User: The target is the cell division ATPase MinD.

Target sequence: MTRIVCVASGKGGVGKTTVVSNVATALTELDQNVVVIDSNMHTSNLGLHLGIPLYPITLQDVLKGKAKIKDALYHHPNGFRVVPADISLAKRMTVKPKQLMSVIYKLIGDADFILIDAMAGLGQEAMSAIEVADEMITVTNPELPALTDAFKLNKVADEVETHNLGVVVNRIKNEAYEFSIDGVKEFLNLPILGLVHEDKNVRKSIGNKEPVVTYKPGSKASREFRAIAETLIAGEYKKPKYSVGQRMLGWIK

Starting minibinder: MRIGGMEVTRKDGRYVLSFSTPESPERRRVPAPNPDDLIELAEFVMQFVYGPDDEIIEEVKEELRQ

Here is the predicted structure of the unmutated complex.
């Protein structure tokens, strides 16, 4: 049964696309057939994270009826498939839920997971992605602006009856100015799907145009992304497995 | 301290905002890392959850200054 999961954030800059690319990789390592749909019609970064920034046929072409979905499906070297977005102004469009649903329906039964990388915020494109999905993952940071926007996002998910699976708290620095994880859980009233600490290897992997899960498999962030994928399959949060050396290095910082 | 539908406490050096929503009557207890963030969180809850009331927001700010 295909799971249609929207990955959403109420605020840009929280690292949502990094979460999408690495979770797709981790799910694929767990023998899941994954399709990632880039629904960022205005400001797409997914192609840059995946090392394939230009695609001849994109989601916009399919939505306009100019191409079939099979022609917009691209194989990533990590083993999942991608439906990319085109950032050119000539192909910019507003996406309605029914248009996006018609594309997703052609992929049902052809994947275990369809991950929709939603546009950040609460605009029409983000709401369309949330509404068409069965489930949602909220990506946030442990800082007030990201948390209040995540709170609003959860309200939207309830209104369109999309099940919010929980929150991924990204870019955790363990600084005194951050909200505690218990505080995030209490404020959002959502289960924790994952905790991802700030990790220099993530930024290095983006510069290398490759998800950190394959770029530096032993890194802290890689283990944390794998734990998220395991949680999605199992239905409950599983803490990442760290080596003894990683635990010492992660606590020394 | 209680202010409208919210409660602000300080315990063990933590600032905690307690509130509920009309849709979810169970109270949420949110520790904030500092009083400025507690004030901003309270302002958000008042504006988005309850509707604006500037007098209640000013009472929260005054309590936290003490």
């Amino acid at each position: 049964m295909t799971r249609i999961v929207c990955v959403a954030s109420g605020k840009g800059g929280v690292g949502k696309t990094t979460v999408v690319s690495n979770v797709a990789t981790a799910l694929t390592e767990l023998d899941q057939n994954v399709v990632v749909i880039d629904s960022n019609m205005h400001t797409s970064n997914l192609g840059l994270h995946l090392g394939i920034p230009l695609y001849p046929i994109t989601l916009q072409d399919v939505l306009k009826g100019k191409a079939k979905i099979k022609d917009a499906l691209y194989h990533h070297p990590n083993g999942f498939r991608v439906v990319p977005a085109d950032i050119s102004l000539a192909k910019r469009m507003t996406v309605k839920p029914k248009q996006l649903m018609s594309v997703i329906y052609k992929l049902i039964g052809d994947a275990d997971f369809i991950l929709i990388d939603a546009m950040a915020g609460l605009g029409q494109e983000a709401m369309s992605a949330i509404e068409v999905a069965d489930e949602m993952i909220t990506v946030t940071n442990p800082e007030l602006p990201a948390l209040t926007d995540a709170f609003k996002l959860n309200k939207v998910a309830d209104e369109v009856e999309t099940h919010n699976l929980g929150v991924v708290v990204n870019r955790i620095k363990n600084e005194a100015y951050e909200f505690s994880i218990d505080g995030v859980k209490e404020f959002l009233n959502l289960p924790i799907l994952g905790l991802v600490h700030e990790d220099k290897n993530v930024r290095k992997s983006i510069g290398n145009k490759e998800p950190v899960v394959t770029y530096k498999p032993g890194s802290k962030a890689s283990r944390e992304f794998r734990a998220i994928a395991e949680t999605l399959i199992a239905g409950e949060y599983k803490k990442p497995k760290y080596s003894v050396g990683q635990r010492m290095l992660g606590w020394i910082k | 301290m209680r202010i409208g539908g919210m409660e602000v406490t300080r315990k063990d050096g933590r600032y905690v905002l307690s509130f509920s929503t009309p849709e979810s009557p169970e109270r949420r207890r949110v520790p904030a890392p500092n009083p400025d963030d507690l004030i901003e969180l309270a302002e958000f809850v008042m504006q988005f959850v309850y509707g604006p009331d500037d007098e209640i927001i000013e009472e929260v700010k005054e309590e936290l200054r003490q």

All structures and effects here are computed predictions, with no laboratory measurement behind them.

Rank the binder mutation Phe44 to Gln against the starting design, our first reference: which binds more strongly?

Model: The reference is predicted to bind more strongly and stays. Phe44, in the binder's first helix, rests against target Thr148, Phe151, Lys152 and Phe187. Gln keeps Thr148 and hydrogen bonds to Lys152 but loses both aromatic partners, suggesting that a polar bond cannot replace the ring packing.

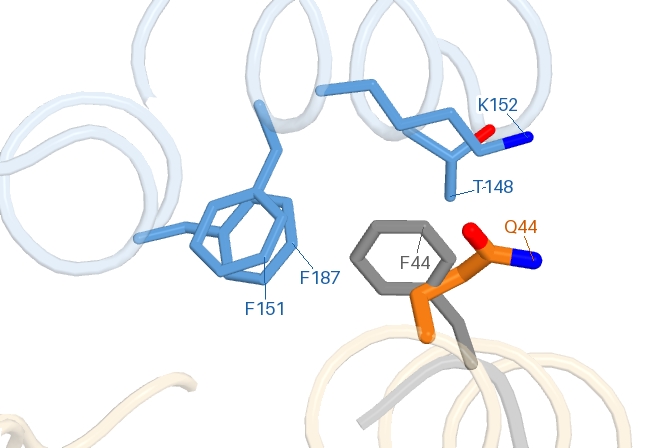
Phe44 to Gln, with the old side chain gray, the new one orange, and target Thr148, Phe151, Lys152 and Phe187 blue. Here and below, any dashes link polar atoms that lie close in one sampled model; the discussion ignores those that don't recur across predictions.

User: How does Asp37 to Leu alter the way the binder recognises the target?

Model: Predicted recognition improves, and this mutant becomes the reference. In the first helix, Leu keeps Asp's contacts with target Leu144 and Phe179 and adds Tyr177. An uncharged side chain with more reach probably suits these largely nonpolar neighbours. Binder Ser24 also gains a hydrogen bond to target Asn189.

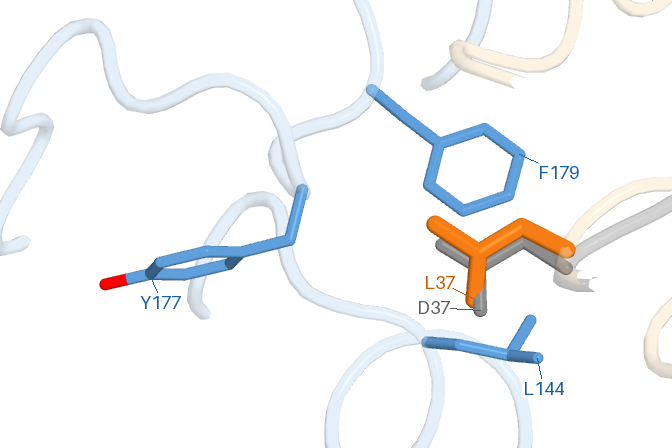
Asp37 to Leu beside target Leu144, Tyr177 and Phe179.

User: Tell me what Leu17 to Val does to affinity.

Model: It raises predicted affinity, so Val17 joins Leu37 in the reference. Neither side chain at this third-strand position makes a lasting contact with the target, so the contacts do not explain the gain.

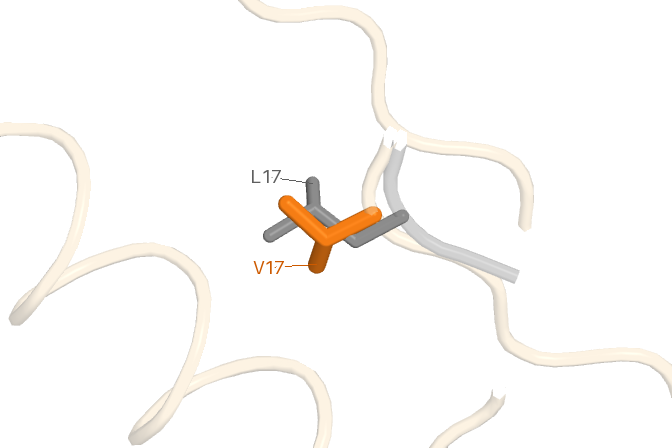
Leu17 to Val, with no target residue near enough to draw.

User: How does a mutant combining Glu26 to Val, Pro52 to Ile and Asp54 to Pro rank against the reference?

Model: The mutant appears stronger in the prediction, and all three mutations carry forward. Loop residue 26 now grazes target Asn189, while binder Ser24 loses its hydrogen bond there. Loop position 52 and second-helix position 54 have no consistent target contact before or after. The cause is unclear, and no single mutation can take the credit.

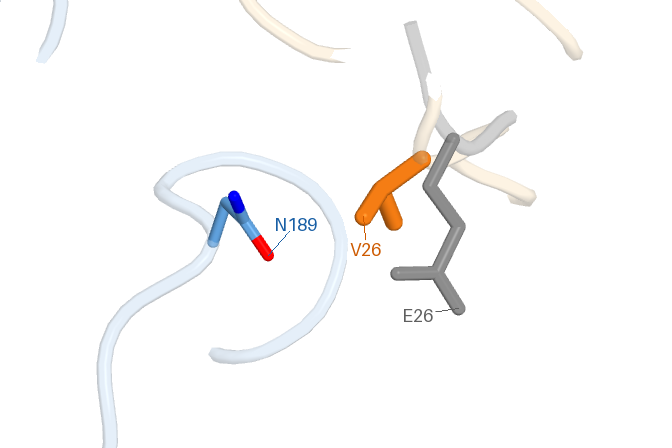
Glu26 to Val near target Asn189.

User: What happens to recognition with Phe19 to Ile?

Model: Predicted recognition worsens, so Phe stays. From the third strand, it touches target Phe151 and Phe187, whereas Ile reaches only Phe187. The backbone hydrogen bond from binder Arg29 to target Glu186 also disappears, although others form. The ring seems necessary to span the aromatic pair.

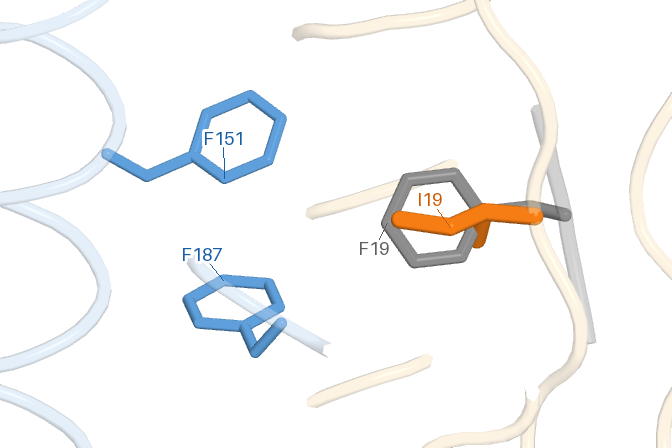
Phe19 to Ile with target Phe151 and Phe187.

User: What does Phe48 to Trp do to affinity?

Model: It leaves predicted affinity about the same, and the reference keeps Phe. This first-helix residue lies against target Phe151, Lys152 and Lys155. Trp retains the lysines but gives up Phe151, so that particular contact appears dispensable with a larger ring here.

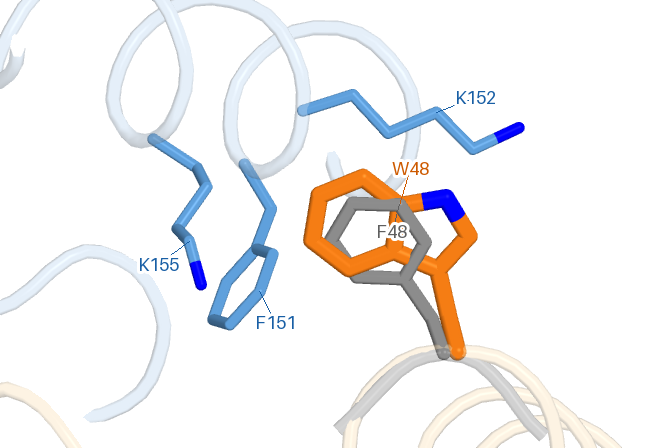
Phe48 to Trp beside target Phe151, Lys152 and Lys155.

User: Which binds more strongly, the reference or a mutant with Phe19 to Val, Ala32 to Val and Asn34 to Ser?

Model: The reference, by a large predicted margin. Val19 loses target Phe151 and Phe187. In the binder's loop, Val32 only brushes target Phe179, and Ser34 loses Asn's faint touch on target Ala176. Binder Arg29 also loses its backbone bond. Lost aromatic packing plausibly contributes, but the mutations' effects are mixed together.

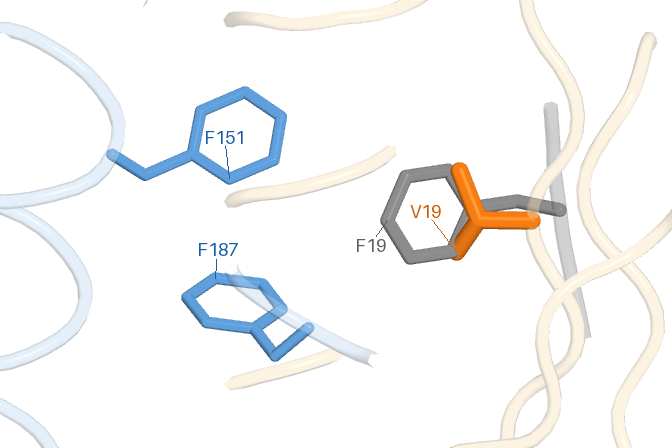
Phe19 to Val with target Phe151 and Phe187.

User: How does Ala32 to Val alone affect recognition?

Model: Recognition is predicted to worsen, so Ala stays. Ala sits against target Phe179, and Val loses that contact despite being larger. Binder Pro31 also leaves target Gly183, and binder Leu37 leaves Phe179. The branched side chain may fit poorly and shift the loop. The drop is smaller than in the triple mutant, implying that the other mutations add to that loss.

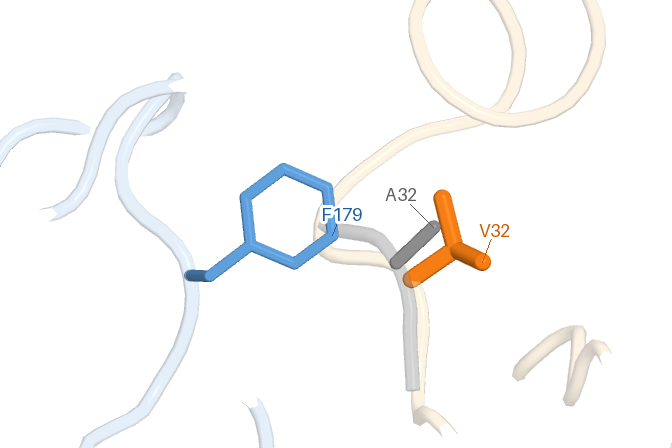
Ala32 to Val near target Phe179.

User: Tell me what Val30 to His, Pro31 to Trp and Leu37 to Met together do to affinity.

Model: They sharply lower predicted affinity, and none is kept. In the reference, fourth-strand Val30 meets target Phe179, Gly183, Glu186 and Phe187, binder Pro31 covers Gly183, and binder Leu37 meets target Leu144, Tyr177 and Phe179. The mutant cannot be placed reliably, so its contacts are unknown. Bulky rings may crowd the closely fitting strand.

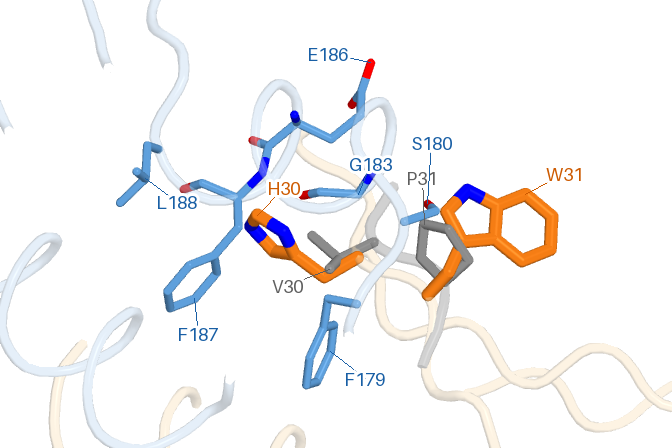
Val30 to His and Pro31 to Trp, overlaid on the reference pose near target Phe179, Gly183, Glu186 and Phe187.

User: Rank Pro33 to His against the reference.

Model: The reference is expected to bind more strongly and stays. Loop residue Pro33 lies along target Tyr177, Glu178 and Phe179. His instead hydrogen bonds to the Glu178 backbone and touches target Ser180. Binder Ala32 loses Phe179, and binder Leu37 loses target Leu144. Proline's compact shape may help seat its neighbours.

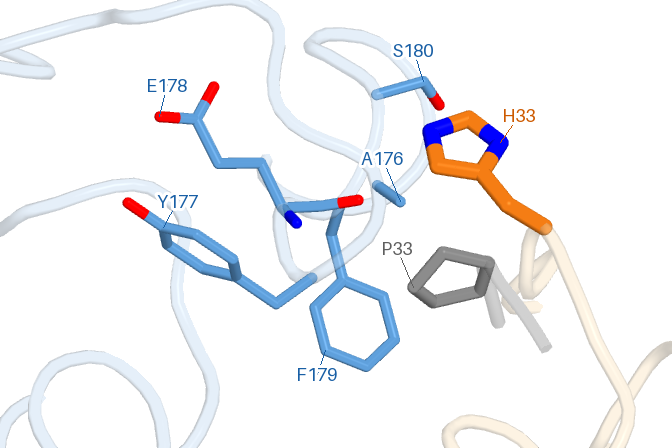
Pro33 to His beside the target stretch from Ala176 to Ser180.

User: How do Arg29 to Asn, Pro33 to Val and Leu37 to Phe together alter recognition?

Model: Modelled recognition becomes far worse, and the reference stands. Fourth-strand Asn29 keeps the backbone bond to target Glu186, and Val33 keeps proline's partners. Phe37, however, holds target Phe179 while losing Leu144 and Tyr177, and binder Val30 and Ala32 lose target Gly183 and Phe179, respectively. The ring at 37 may fit badly, though it is not tested alone.

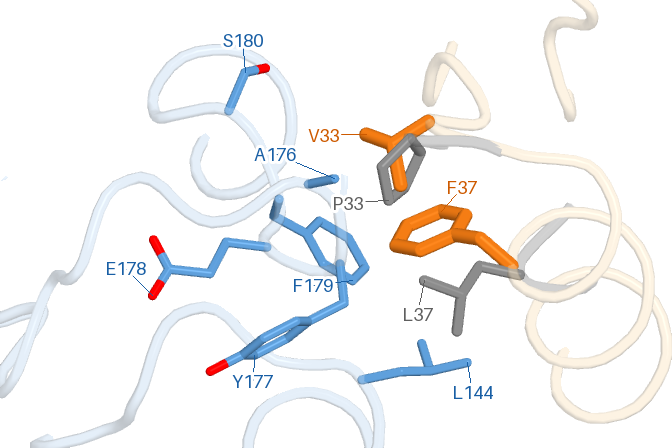
Pro33 to Val and Leu37 to Phe with target Leu144, Tyr177, Glu178 and Phe179.

User: What does Glu23 to Thr do to affinity?

Model: Computed affinity is essentially unchanged, so Glu stays. This loop residue trades a salt bridge with target Lys155 for a hydrogen bond to the same lysine. A neutral polar partner appears sufficient.

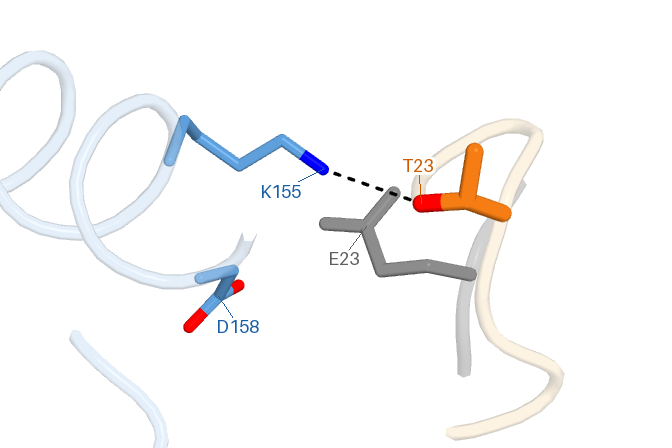
Glu23 to Thr near target Lys155 and Asp158.

User: Which binds more strongly, Leu37 to Gln or the reference?

Model: Neither; they look equivalent in the prediction, and Leu stays. Gln loses target Leu144, keeps Phe179 and hydrogen bonds to the Tyr177 backbone. Since a polar residue serves about as well, Leu's advantage over Asp may come from removing the charge or reaching Tyr177, more than from hydrophobicity itself.

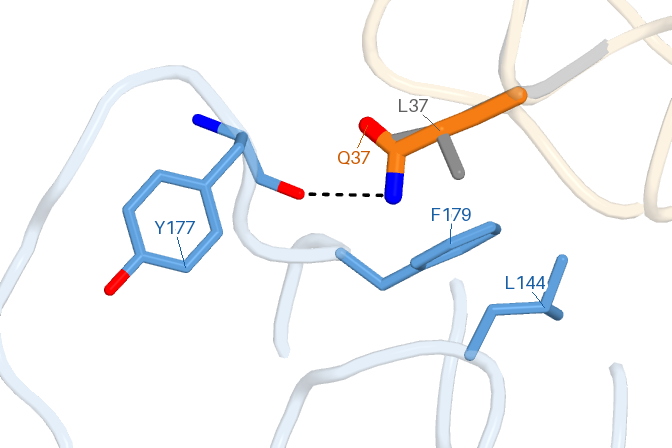
Leu37 to Gln beside target Leu144, Tyr177 and Phe179.

User: How does Val30 to Thr change recognition?

Model: Predicted recognition worsens, so Val stays. Thr still touches target Phe179 and Phe187 but loses Gly183 and Glu186. The side chains have similar shapes, which suggests that a hydroxyl suits this snug site less well than a methyl group.

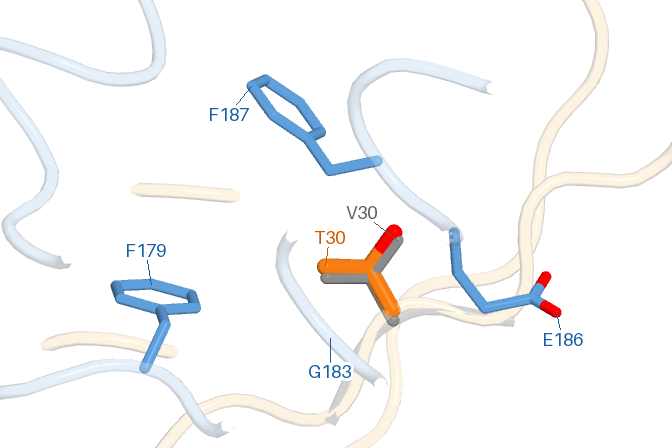
Val30 to Thr with target Phe179, Gly183, Glu186 and Phe187.

User: Tell me what Pro22 to Trp, Arg28 to Val and Val30 to Lys together do to affinity.

Model: They greatly lower expected affinity and are dropped. In the reference, loop residue Pro22 has no stable target contact, while fourth-strand Arg28 lies against target Glu186 and Asn189 and hydrogen bonds to the Phe187 backbone. The mutant's placement is too uncertain to assign contacts. Removing that arginine and putting a charge in Val30's largely nonpolar site are both plausible causes.

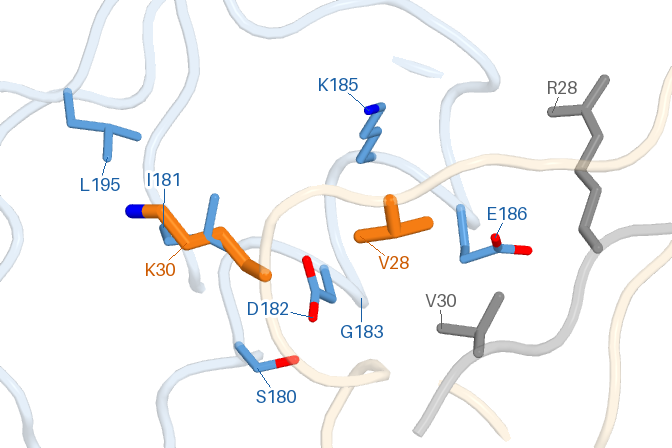
Val30 to Lys and Arg28 to Val, overlaid on the reference pose near target Asp182, Gly183, Lys185 and Glu186.

User: Rank Phe44 to Glu against the reference.

Model: The reference is predicted to bind far more strongly and stays. Glu touches target Leu144 and Thr148 but abandons Phe151, Lys152 and Phe187. As with Gln, the aromatic packing is gone, and a charge beside this nonpolar surface probably adds a further cost.

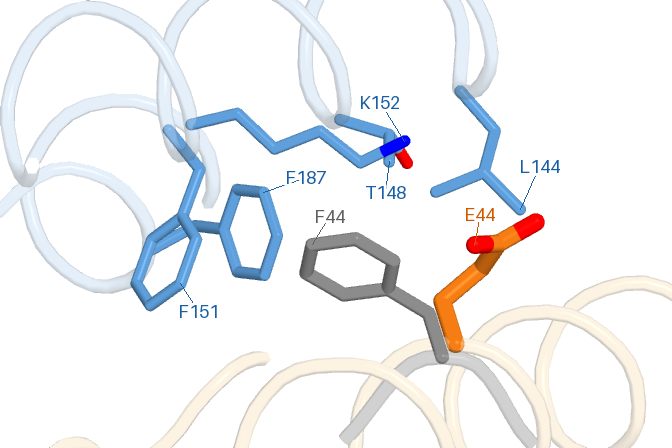
Phe44 to Glu with target Leu144, Thr148, Phe151, Lys152 and Phe187.

User: How does Phe19 to Gly alter recognition?

Model: Predicted recognition is much worse, so Phe remains. Gly removes the side chain that bridges target Phe151 and Phe187, and no dependable binding arrangement emerges. This agrees with the Ile and Val mutants in pointing to a need for the ring, though glycine may also destabilise the strand.

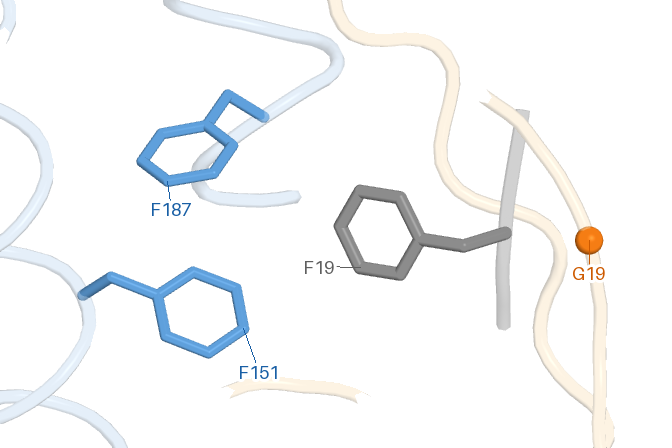
Phe19 to Gly, overlaid on the reference pose beside target Phe151 and Phe187.

User: What do Arg27 to His, Arg28 to Tyr and Glu40 to Trp together do to affinity?

Model: They lower predicted affinity steeply, and none is kept. Loop residue 27 loses a glancing contact with target Glu186. Tyr28 touches target Phe151, Phe187 and Asn189 and hydrogen bonds to Lys155, but gives up Glu186 and the bond to the Phe187 backbone. First-helix Trp40 keeps target Leu144 and adds Pro145. Meanwhile, binder Arg29 loses its backbone bond, and binder Val30 and Pro33 lose target Gly183 and Tyr177, respectively. The new contacts may come at the expense of the fourth strand's alignment, though no single mutation can be blamed.

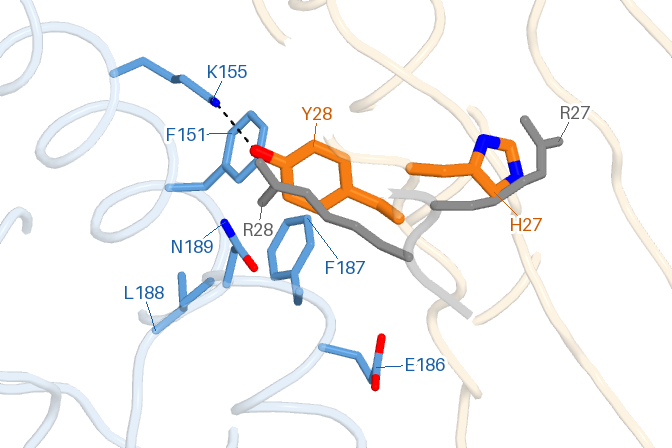
Arg28 to Tyr and Arg27 to His near target Phe151, Lys155, Glu186, Phe187 and Asn189.

User: Which design is best overall, and what does this target want from a binder?

Model: The best carries Leu17 to Val, Glu26 to Val, Asp37 to Leu, Pro52 to Ile and Asp54 to Pro. It is predicted to bind far better than the start, with a confidently modelled interface.

Final sequence: MRIGGMEVTRKDGRYVVSFSTPESPVRRRVPAPNPDLLIELAEFVMQFVYGIDPEIIEEVKEELRQ

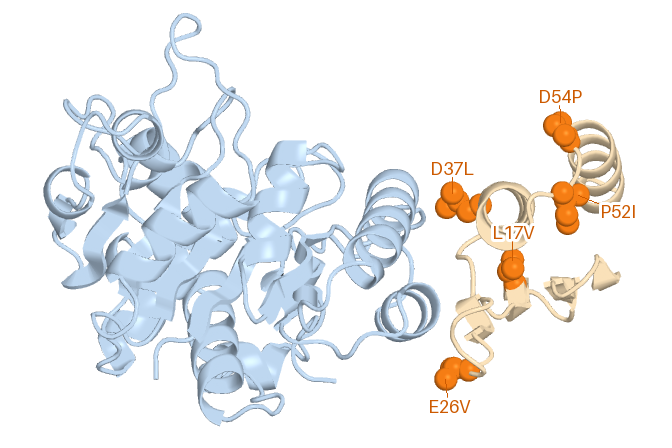
The final complex, with the target pale blue, the binder pale orange and side chains that differ from the start as orange spheres.

The predictions favor aromatic rings at binder positions 19 and 44, both Phe here, against target Phe151 and Phe187. Around target Phe179, they favor the binder's compact, nonpolar Val30, Ala32 and Pro33, with uncharged Leu or Gln at 37 reaching target Tyr177. Binder Arg28 and the backbone bond from position 29 to target Glu186 look worth preserving, although that evidence is indirect. Binder position 23 tolerates Thr and 48 tolerates Trp, and positions without target contact, such as 17, can still matter.

The predictions argue against shrinking binder Phe19, making 30 or 44 polar or charged, and enlarging 32 or 33. Extra contacts appear to offer little when they displace the existing close fit.